The target was a secreted protein from Xanthomonas, or possibly one domain of it.

Target sequence: MTDPKIIPITLTVAHVEFGGNTGRGAYFYSFSPDLLICGKGEQGVTLRYAFCKSVPHRFKIISLLNSDSTGQIGPAEIASDGSWVQVVNANKDRTLIFFSVVVKDTHTGTHFSCDPQVGNDPEISPTEFGRH

Starting minibinder sequence: GVTFDFNLIQFPLSKGEFLSSRVSITIKDKEELEVIKEFLERQLSGIKSFEPFVGKKAVKQTEKSVEEIKKLLQ

Co-folded model of the target and the binder:
Amino acid sequence: MTDPKIIPITLTVAHVEFGGNTGRGAYFYSFSPDLLICGKGEQGVTLRYAFCKSVPHRFKIISLLNSDSTGQIGPAEIASDGSWVQVVNANKDRTLIFFSVVVKDTHTGTHFSCDPQVGNDPEISPTEFGRH
Amino acid sequence: GVTFDFNLIQFPLSKGEFLSSRVSITIKDKEELEVIKEFLERQLSGIKSFEPFVGKKAVKQTEKSVEEIKKLLQ
């Protein structure tokens, strides 16, 4: 029996004076990978969205929303310290799923969304681009 | 603050071609510069493993961005 597979997705967040892409321009975010494609052999895999090491601990993940209407995404589990959120992705049917990772900056009280995407196609070979 | 420009490499389109966005952010604190440096280093590591697919241009652009932010942190 192999260990359960977790695909980590790294979330980078920075407070900026200008040029942010969320929080009315006050925050920059990016995911690594920016788009995750789950393919053949990746059924029931856990997707874990976690802050990278350098992101200050004042940033907390408080929720995860998703666009799935076909029963592919399980309930969200958020770490007690707010540093990650994870879901099980069934990947039973080809679809594109939009997520919103809602982050709070506990120093400013600001809530903002960080929006990754997941493509499911159980019939294609998985891509490793951006996964690390 | 300091304005820092870089290319965000999003995904490959075909061999030697990739989708990217130009990012221009103004950063006040070294703490935030360290966060961006870690991000760029991660991006560089990922695209180096795919250099035959994404092309040398993407790798070179990211290497330049990493060197620039390192100089800002000195």
């Amino acid at each position: 029996m192999t260990d359960p597979k977790i695909i980590p997705i790294t979330l980078t967040v920075a407070h900026v004076e200008f040029g942010g892409n969320t929080g009315r321009g006050a925050y920059f975010y990016s995911f690594s990978p920016d788009l995750l494609i789950c393919g053949k052999g990746e059924q029931g895999v856990t997707l874990r969205y976690a802050f990278c090491k350098s992101v200050p601990h004042r940033f907390k993940i408080i929720s995860l929303l998703n666009s799935d209407s076909t029963g592919q995404i399980g309930p969200a589990e958020i770490a007690s310290d707010g540093s990650w959120v994870q879901v099980v992705n069934a990947n039973k049917d080809r679809t594109l799923i939009f997520f919103s990772v809602v982050v709070k900056d506990t120093h400013t009280g600001t809530h903002f969304s960080c929006d990754p995407q997941v493509g499911n196609d159980p019939e294609i070979s998985p891509t490793e681009f951006g996964r690390h | 603050g300091v304005t820092f420009d870089f290319n965000l490499i999003q995904f490959p389109l075909s061999k030697g071609e990739f989708l990217s966005s130009r990012v221009s952010i103004t950063i006040k604190d070294k703490e935030e510069l360290e966060v961006i440096k870690e991000f760029l280093e991660r991006q560089l590591s990922g695209i180096k493993s795919f250099e035959p697919f994404v092309g040398k241009k993407a790798v070179k652009q990211t290497e330049k961005s990493v060197e620039e932010i390192k100089k800002l942190l000195q």

Every structure and effect described here was computed, with outcomes judged from a predicted interface rather than measured.

## Step 1: F6S and Q10L

We began with two mutations in the binder's first strand, F6S and Q10L, which together were predicted to destabilize the complex severely. The ring of F6 had rested against the target's F28, while Q10 had only grazed the target's D34 and F129. Neither replacement kept a steady contact, and the binder's G1 also lost its backbone hydrogen bond to the target's E17.

Trading an aromatic ring for a small hydroxyl group plausibly left a hydrophobic surface uncovered, although the leucine may have shared the blame. The starting design remained the incumbent.

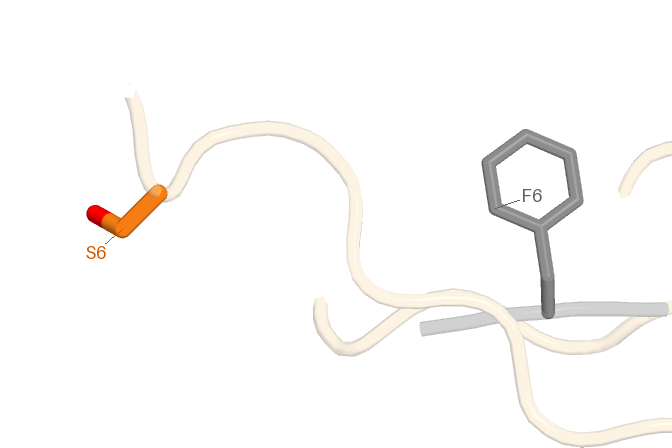
F6S, with the old binder laid onto the new pose and no target residue near enough to draw; close-ups show old side chains in gray, new ones in orange and target residues in blue. Here and below, any dashes link polar atoms that lie close in one sampled model; a bond that most other predictions lack is treated as absent in the text.

## Step 2: V35I

With V35I, in the binder's first helix, the design was predicted to bind more weakly. Valine had touched both S54 and V55 in a target loop, whereas isoleucine reached only S54. Along the same helix, E31 lost the target's P56, and E38 lost both C52 and its hydrogen bond to the K53 backbone.

New contacts formed elsewhere, including a hydrogen bond from the binder's R42 to the target's T12, but the extra carbon may have nudged the helix off the loop. We kept the valine.

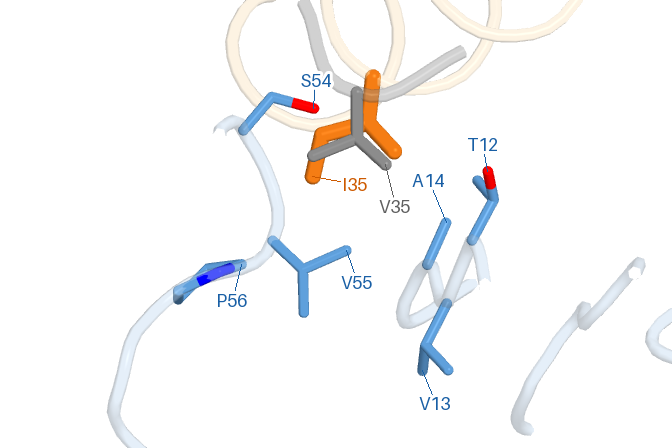
V35I, shown with the target's T12, V13, A14, S54, V55 and P56.

## Step 3: R42Y

Farther along that helix, R42Y was predicted to diminish binding. Arginine had lain against the target's T10, S32 and H132, with a backbone hydrogen bond to H132. Tyrosine retained only S32. The binder's F39 gained contact with the target's F28, but F6 lost it.

A rigid ring apparently could not follow this polar surface as a long, flexible arginine had, and the incumbent stood.

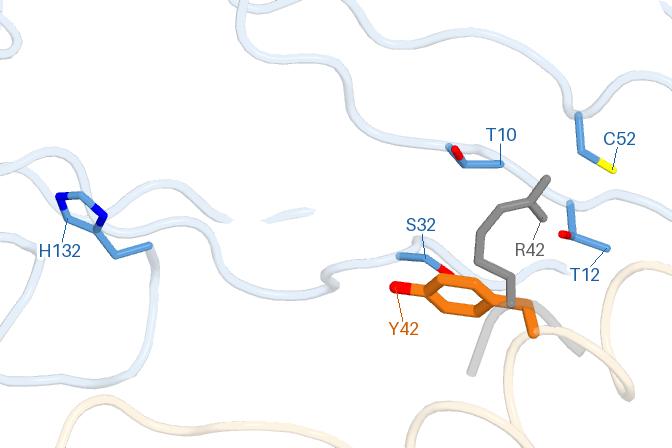
R42Y beside the target's T10, T12, S32, C52 and H132.

## Step 4: I27V

The model made the binder far less likely to bind after I27V, in its second strand. The direct contacts hardly explained this: isoleucine had brushed the target's V16 and E17, and valine brushed those and H15.

The losses lay elsewhere, as the binder's G1, E31 and E32 gave up contacts with the target's E17, P56 and A14, respectively. Perhaps the larger side chain had helped brace the binder's strand against its helix. Isoleucine stayed.

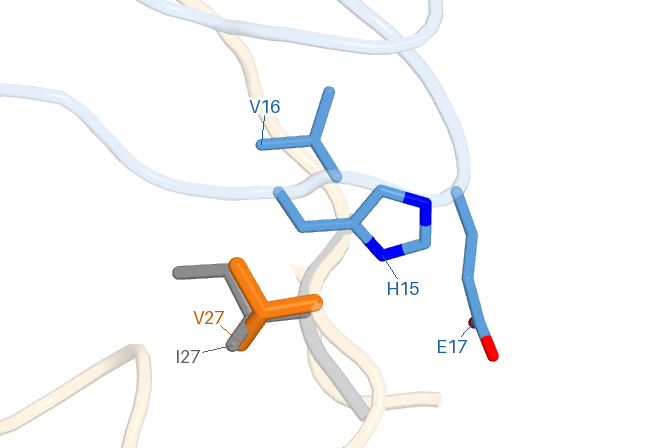
I27V near the target's H15, V16 and E17.

## Step 5: E38S

Back in the first helix, E38S was predicted to destabilize the complex greatly. Glutamate had nestled against the target's C52 and S54, hydrogen bonding to the backbone of K53 and S54 and to S54 itself. With serine, the model could no longer place the binder with confidence.

A carboxylate can accept hydrogen bonds from several donors in a loop at once. Serine was probably too short to do that job, so we retained E38.

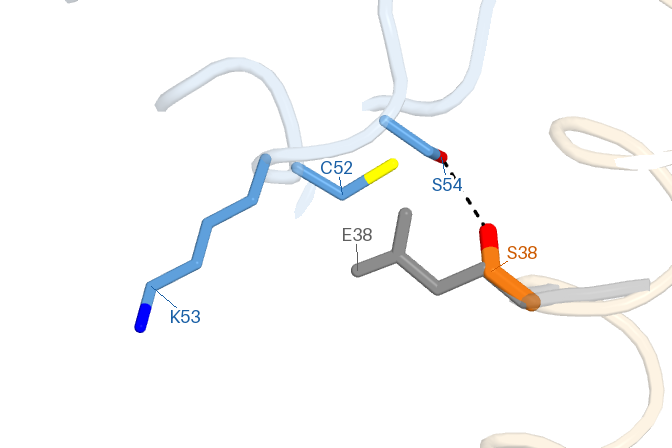
E38S with the target's C52, K53 and S54.

## Step 6: F6I and E34Q

Pairing F6I in the first strand with E34Q in the first helix gave a design predicted to bind much more weakly. Isoleucine, although hydrophobic, did not hold the contact that F6 had made with the target's F28. Binder position 34 merely skimmed the target's S54 before and after.

Together with step 1, this suggested that a flat aromatic ring suited position 6, but neither step tested that position alone. Both mutations were discarded.

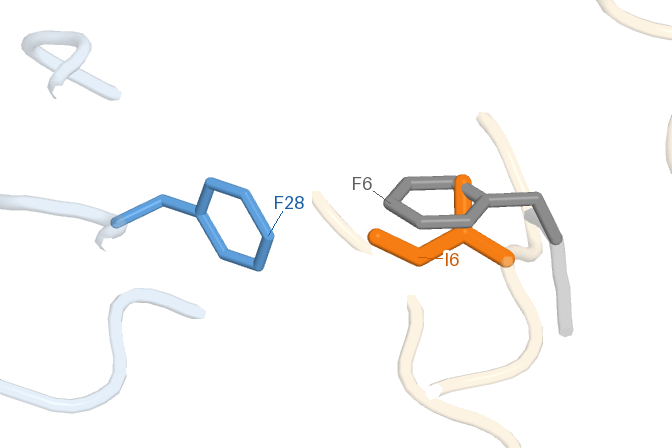
F6I and the target's F28.

## Step 7: F11S

In a binder loop, F11S was predicted to boost binding. Phenylalanine had simply leaned on the target's F129. Serine still touched F129 and added hydrogen bonds to the target's D34, through both backbone and side chain. The binder's F18 also came into contact with F129, while I25 lost the target's F28 and R42 lost H132.

A small hydroxyl group is a natural partner for aspartate, and those bonds probably outweighed the missing ring. This design became the incumbent.

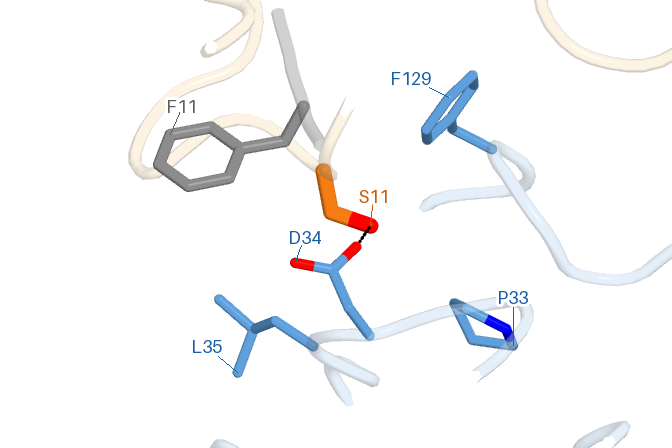
F11S among the target's P33, D34, L35 and F129.

## Step 8: S11V and V35W

Next came the loop mutation S11V with the helix mutation V35W, and by the model the pair was much less likely to bind. No reliable bound arrangement emerged, so there were no new contacts to inspect.

Valine lacked the hydroxyl that S11 had offered the target's D34, and tryptophan may have been too bulky for the space beside the target's S54 and V55. Either could have been responsible, and we kept the incumbent.

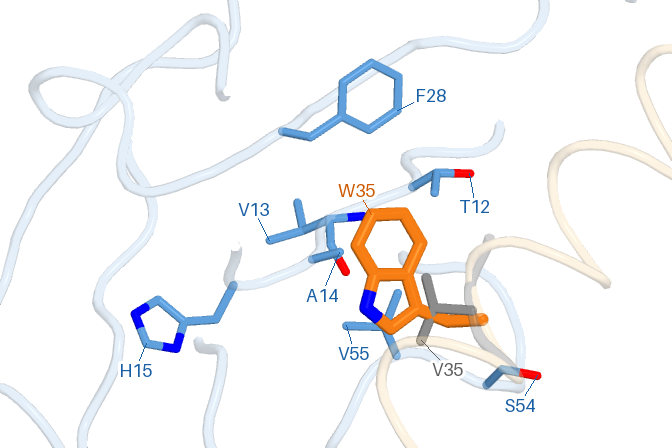
V35W laid onto the earlier design's pose, with the target's T12, V13, A14, H15, F28, S54 and V55.

## Step 9: G1Y

At the binder's N-terminus, G1Y left predicted binding essentially unchanged. Glycine had made a backbone hydrogen bond to the target's E17, and tyrosine lay against that residue instead, perhaps an even trade.

The binder's E38 also lost its hydrogen bond to the target's K53 backbone, which suggested that this particular bond was dispensable. With nothing gained overall, glycine stayed.

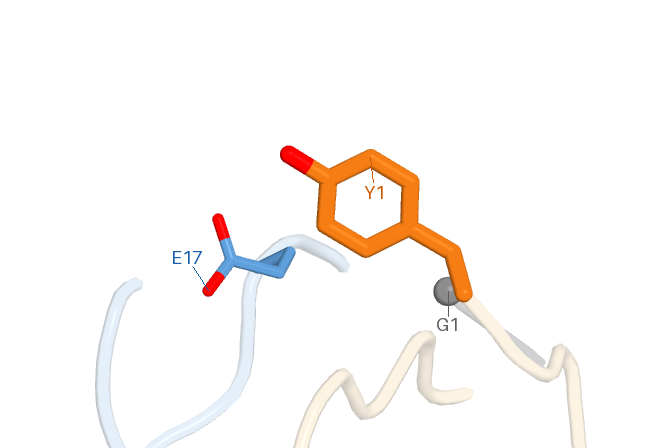
G1Y next to the target's E17.

## Step 10: E31M

Weaker binding was predicted for E31M, in the first helix. Glutamate had touched the target's P56 and formed a salt bridge with its R58. Methionine preserved the P56 contact but had no charge to offer the arginine. The binder's V23 also slipped off the target's F28, and E38 loosened its hold on the loop at K53 and S54.

The missing salt bridge was the likeliest cause, and E31 remained.

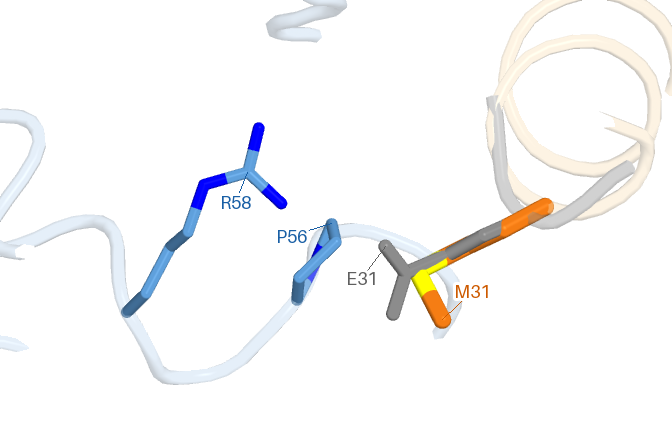
E31M with the target's P56 and R58.

## Step 11: V35D and R42K

Two mutations in the first helix, V35D and R42K, were together predicted to diminish binding sharply. The model found no trustworthy placement for this binder.

Aspartate put a charge where valine had met the target's S54 and V55, and burying a charge is usually costly. Lysine kept the positive charge of R42 but lacked the flat guanidinium group of the residue that had covered the target's T10 and S32. Their effects could not be separated, and neither was carried forward.

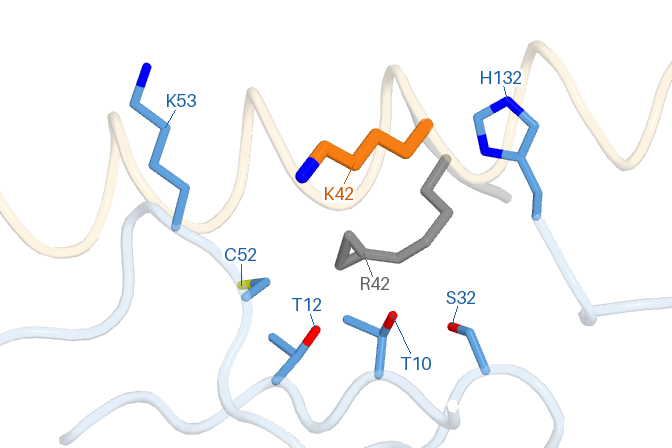
R42K laid onto the earlier design's pose, with the target's T10, T12, S32, C52, K53 and H132.

## Step 12: E34K

The charge reversal E34K, also in the first helix, was predicted to destabilize the complex. Both side chains made only glancing contact with the target's S54. The binder's E38 lost its bond to the K53 backbone, but that had happened without a penalty in step 9, so the contacts did not explain the result.

One possibility was that a positive charge sat poorly near the target's K53 and R58. We kept the glutamate.

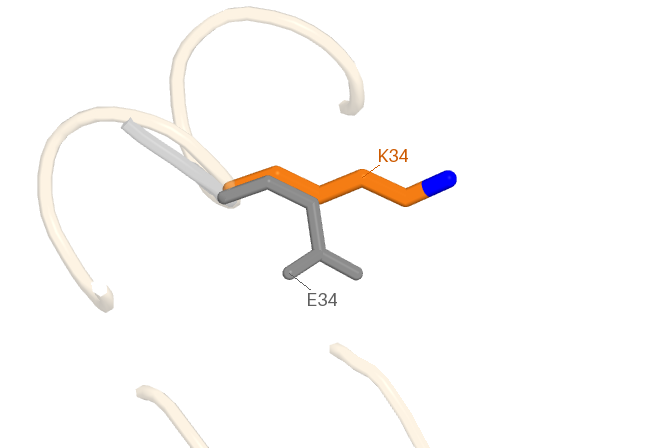
E34K, with no target residue close enough to be drawn.

## Step 13: L8E and I25L

Combining L8E in the first strand with I25L in the second produced a design predicted to bind more tightly. L8 had scarcely reached the target's S30, whereas glutamate hydrogen bonded to it. At position 25, leucine kept isoleucine's contacts with the target's V16 and G19 and recovered the one with F28, lost in step 7.

The first change supplied a polar partner for a hydroxyl, and the second shifted a hydrophobic branch farther from the backbone. Either or both may have helped, and both entered the new incumbent.

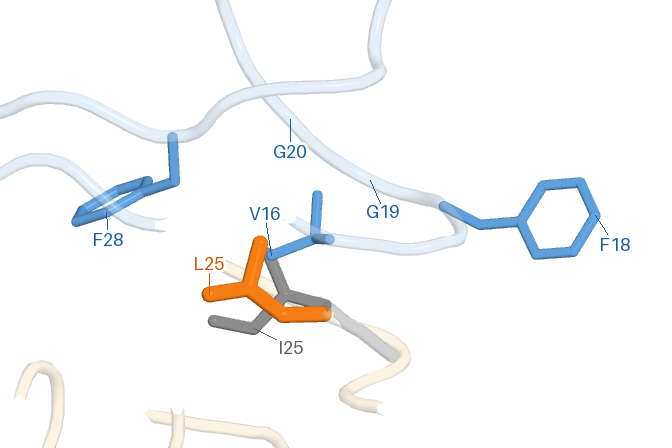
I25L with the target's V16, F18, G19, G20 and F28.

## Step 14: V35A

Shortening a helix side chain with V35A made the binder far less likely to bind, according to the model. Where valine had fitted against the target's S54 and V55, alanine yielded no dependable complex at all.

Alanine favors helices, so lost packing was a likelier explanation than a disrupted helix. Since the larger isoleucine had also fared worse, the site appeared to select closely for size. The incumbent was unchanged.

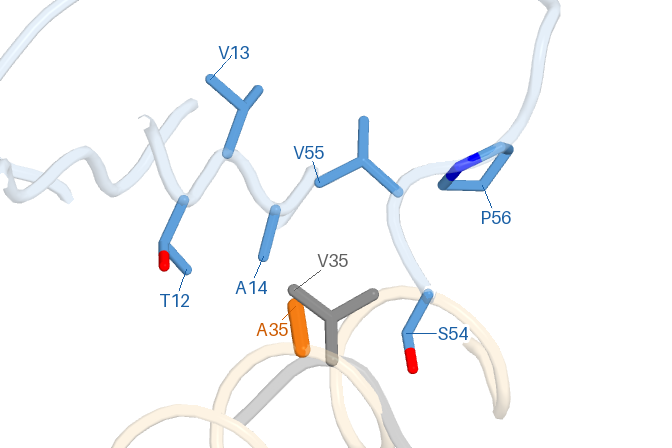
V35A laid onto the earlier design's pose, with the target's T12, V13, A14, S54, V55 and P56.

## Step 15: T26I and V35A

When T26I in the second strand accompanied V35A, a large loss of binding was predicted, and the binder's position was again uncertain. In the incumbent, T26 had touched the target's E17 and F18 and paired with them backbone to backbone.

Because V35A alone had done comparable damage, we learned only that T26I did not rescue it. Neither was kept.

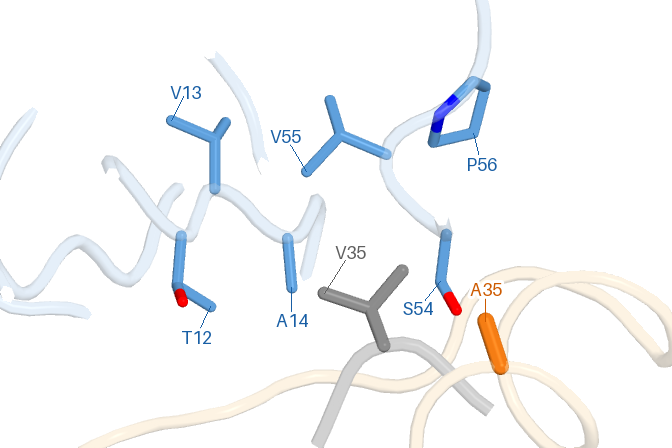
V35A from the double mutant, laid onto the earlier design's pose, with the target's T12, V13, A14, S54, V55 and P56.

## Step 16: S24T and T26I

Two second-strand mutations, S24T and T26I, were predicted to destabilize the complex markedly. Yet isoleucine preserved the packing and backbone hydrogen bonds that T26 had made with the target's E17 and F18. Binder position 24 remained at the fringe of the target's F18 and G19, and V35 even gained the target's A14.

The contacts therefore offered no explanation, and neither mutation could be singled out. The incumbent held.

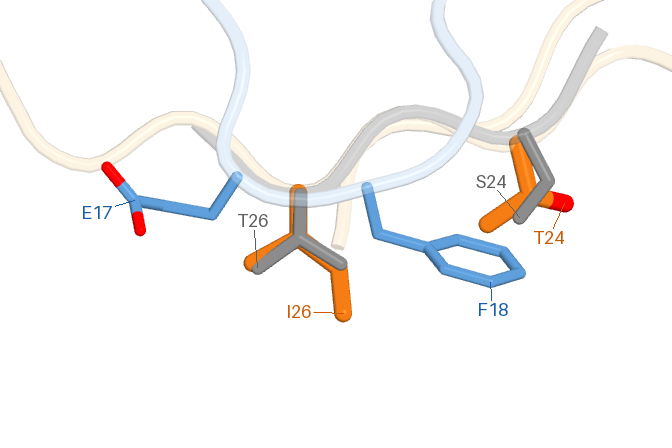
T26I and S24T alongside the target's E17 and F18.

## The final design and what the target favored

The best design came from step 13 and carried L8E, F11S and I25L. It was predicted to bind much more tightly than the starting design, with a confidently modelled interface.

Final sequence: GVTFDFNEIQSPLSKGEFLSSRVSLTIKDKEELEVIKEFLERQLSGIKSFEPFVGKKAVKQTEKSVEEIKKLLQ

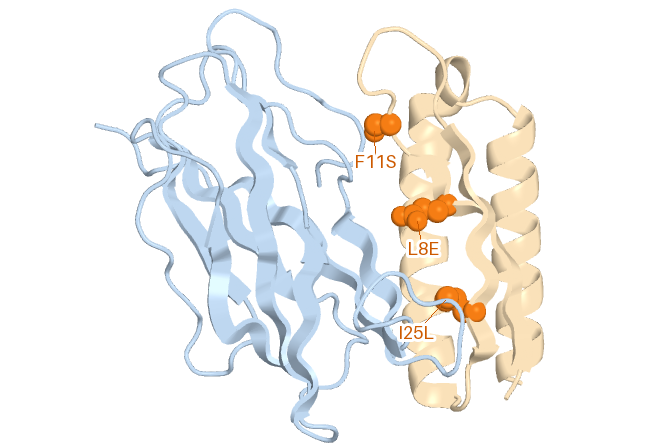
The whole final complex, with the target in pale blue, the binder in pale orange and the side chains that differ from the start as orange spheres.

The predictions favored a binder helix closely fitted to the target's surface from C52 to R58. That meant valine at binder position 35, glutamate at 38 to hydrogen bond with the loop, and glutamate at 31 to pair with R58, as the untested E32 also did. Farther along, arginine at 42 suited the target's T10 and S32.

Around the target's F28, the preferred design presented hydrophobic side chains, including F6 and L25, while its T26 paired with the backbone of the target's E17 and F18. Polar partners were favored nearby: serine at binder position 11 for the target's D34 and, less certainly, glutamate at 8 for its S30.

The predictions argued against resizing the binder's V35, shortening E38, removing the charge of E31 or putting tyrosine at 42. Replacing F6, or S24 and T26 together, also looked risky, though those changes were only tested in pairs. Even I27 and E34, which hardly met the target, were best left as they were.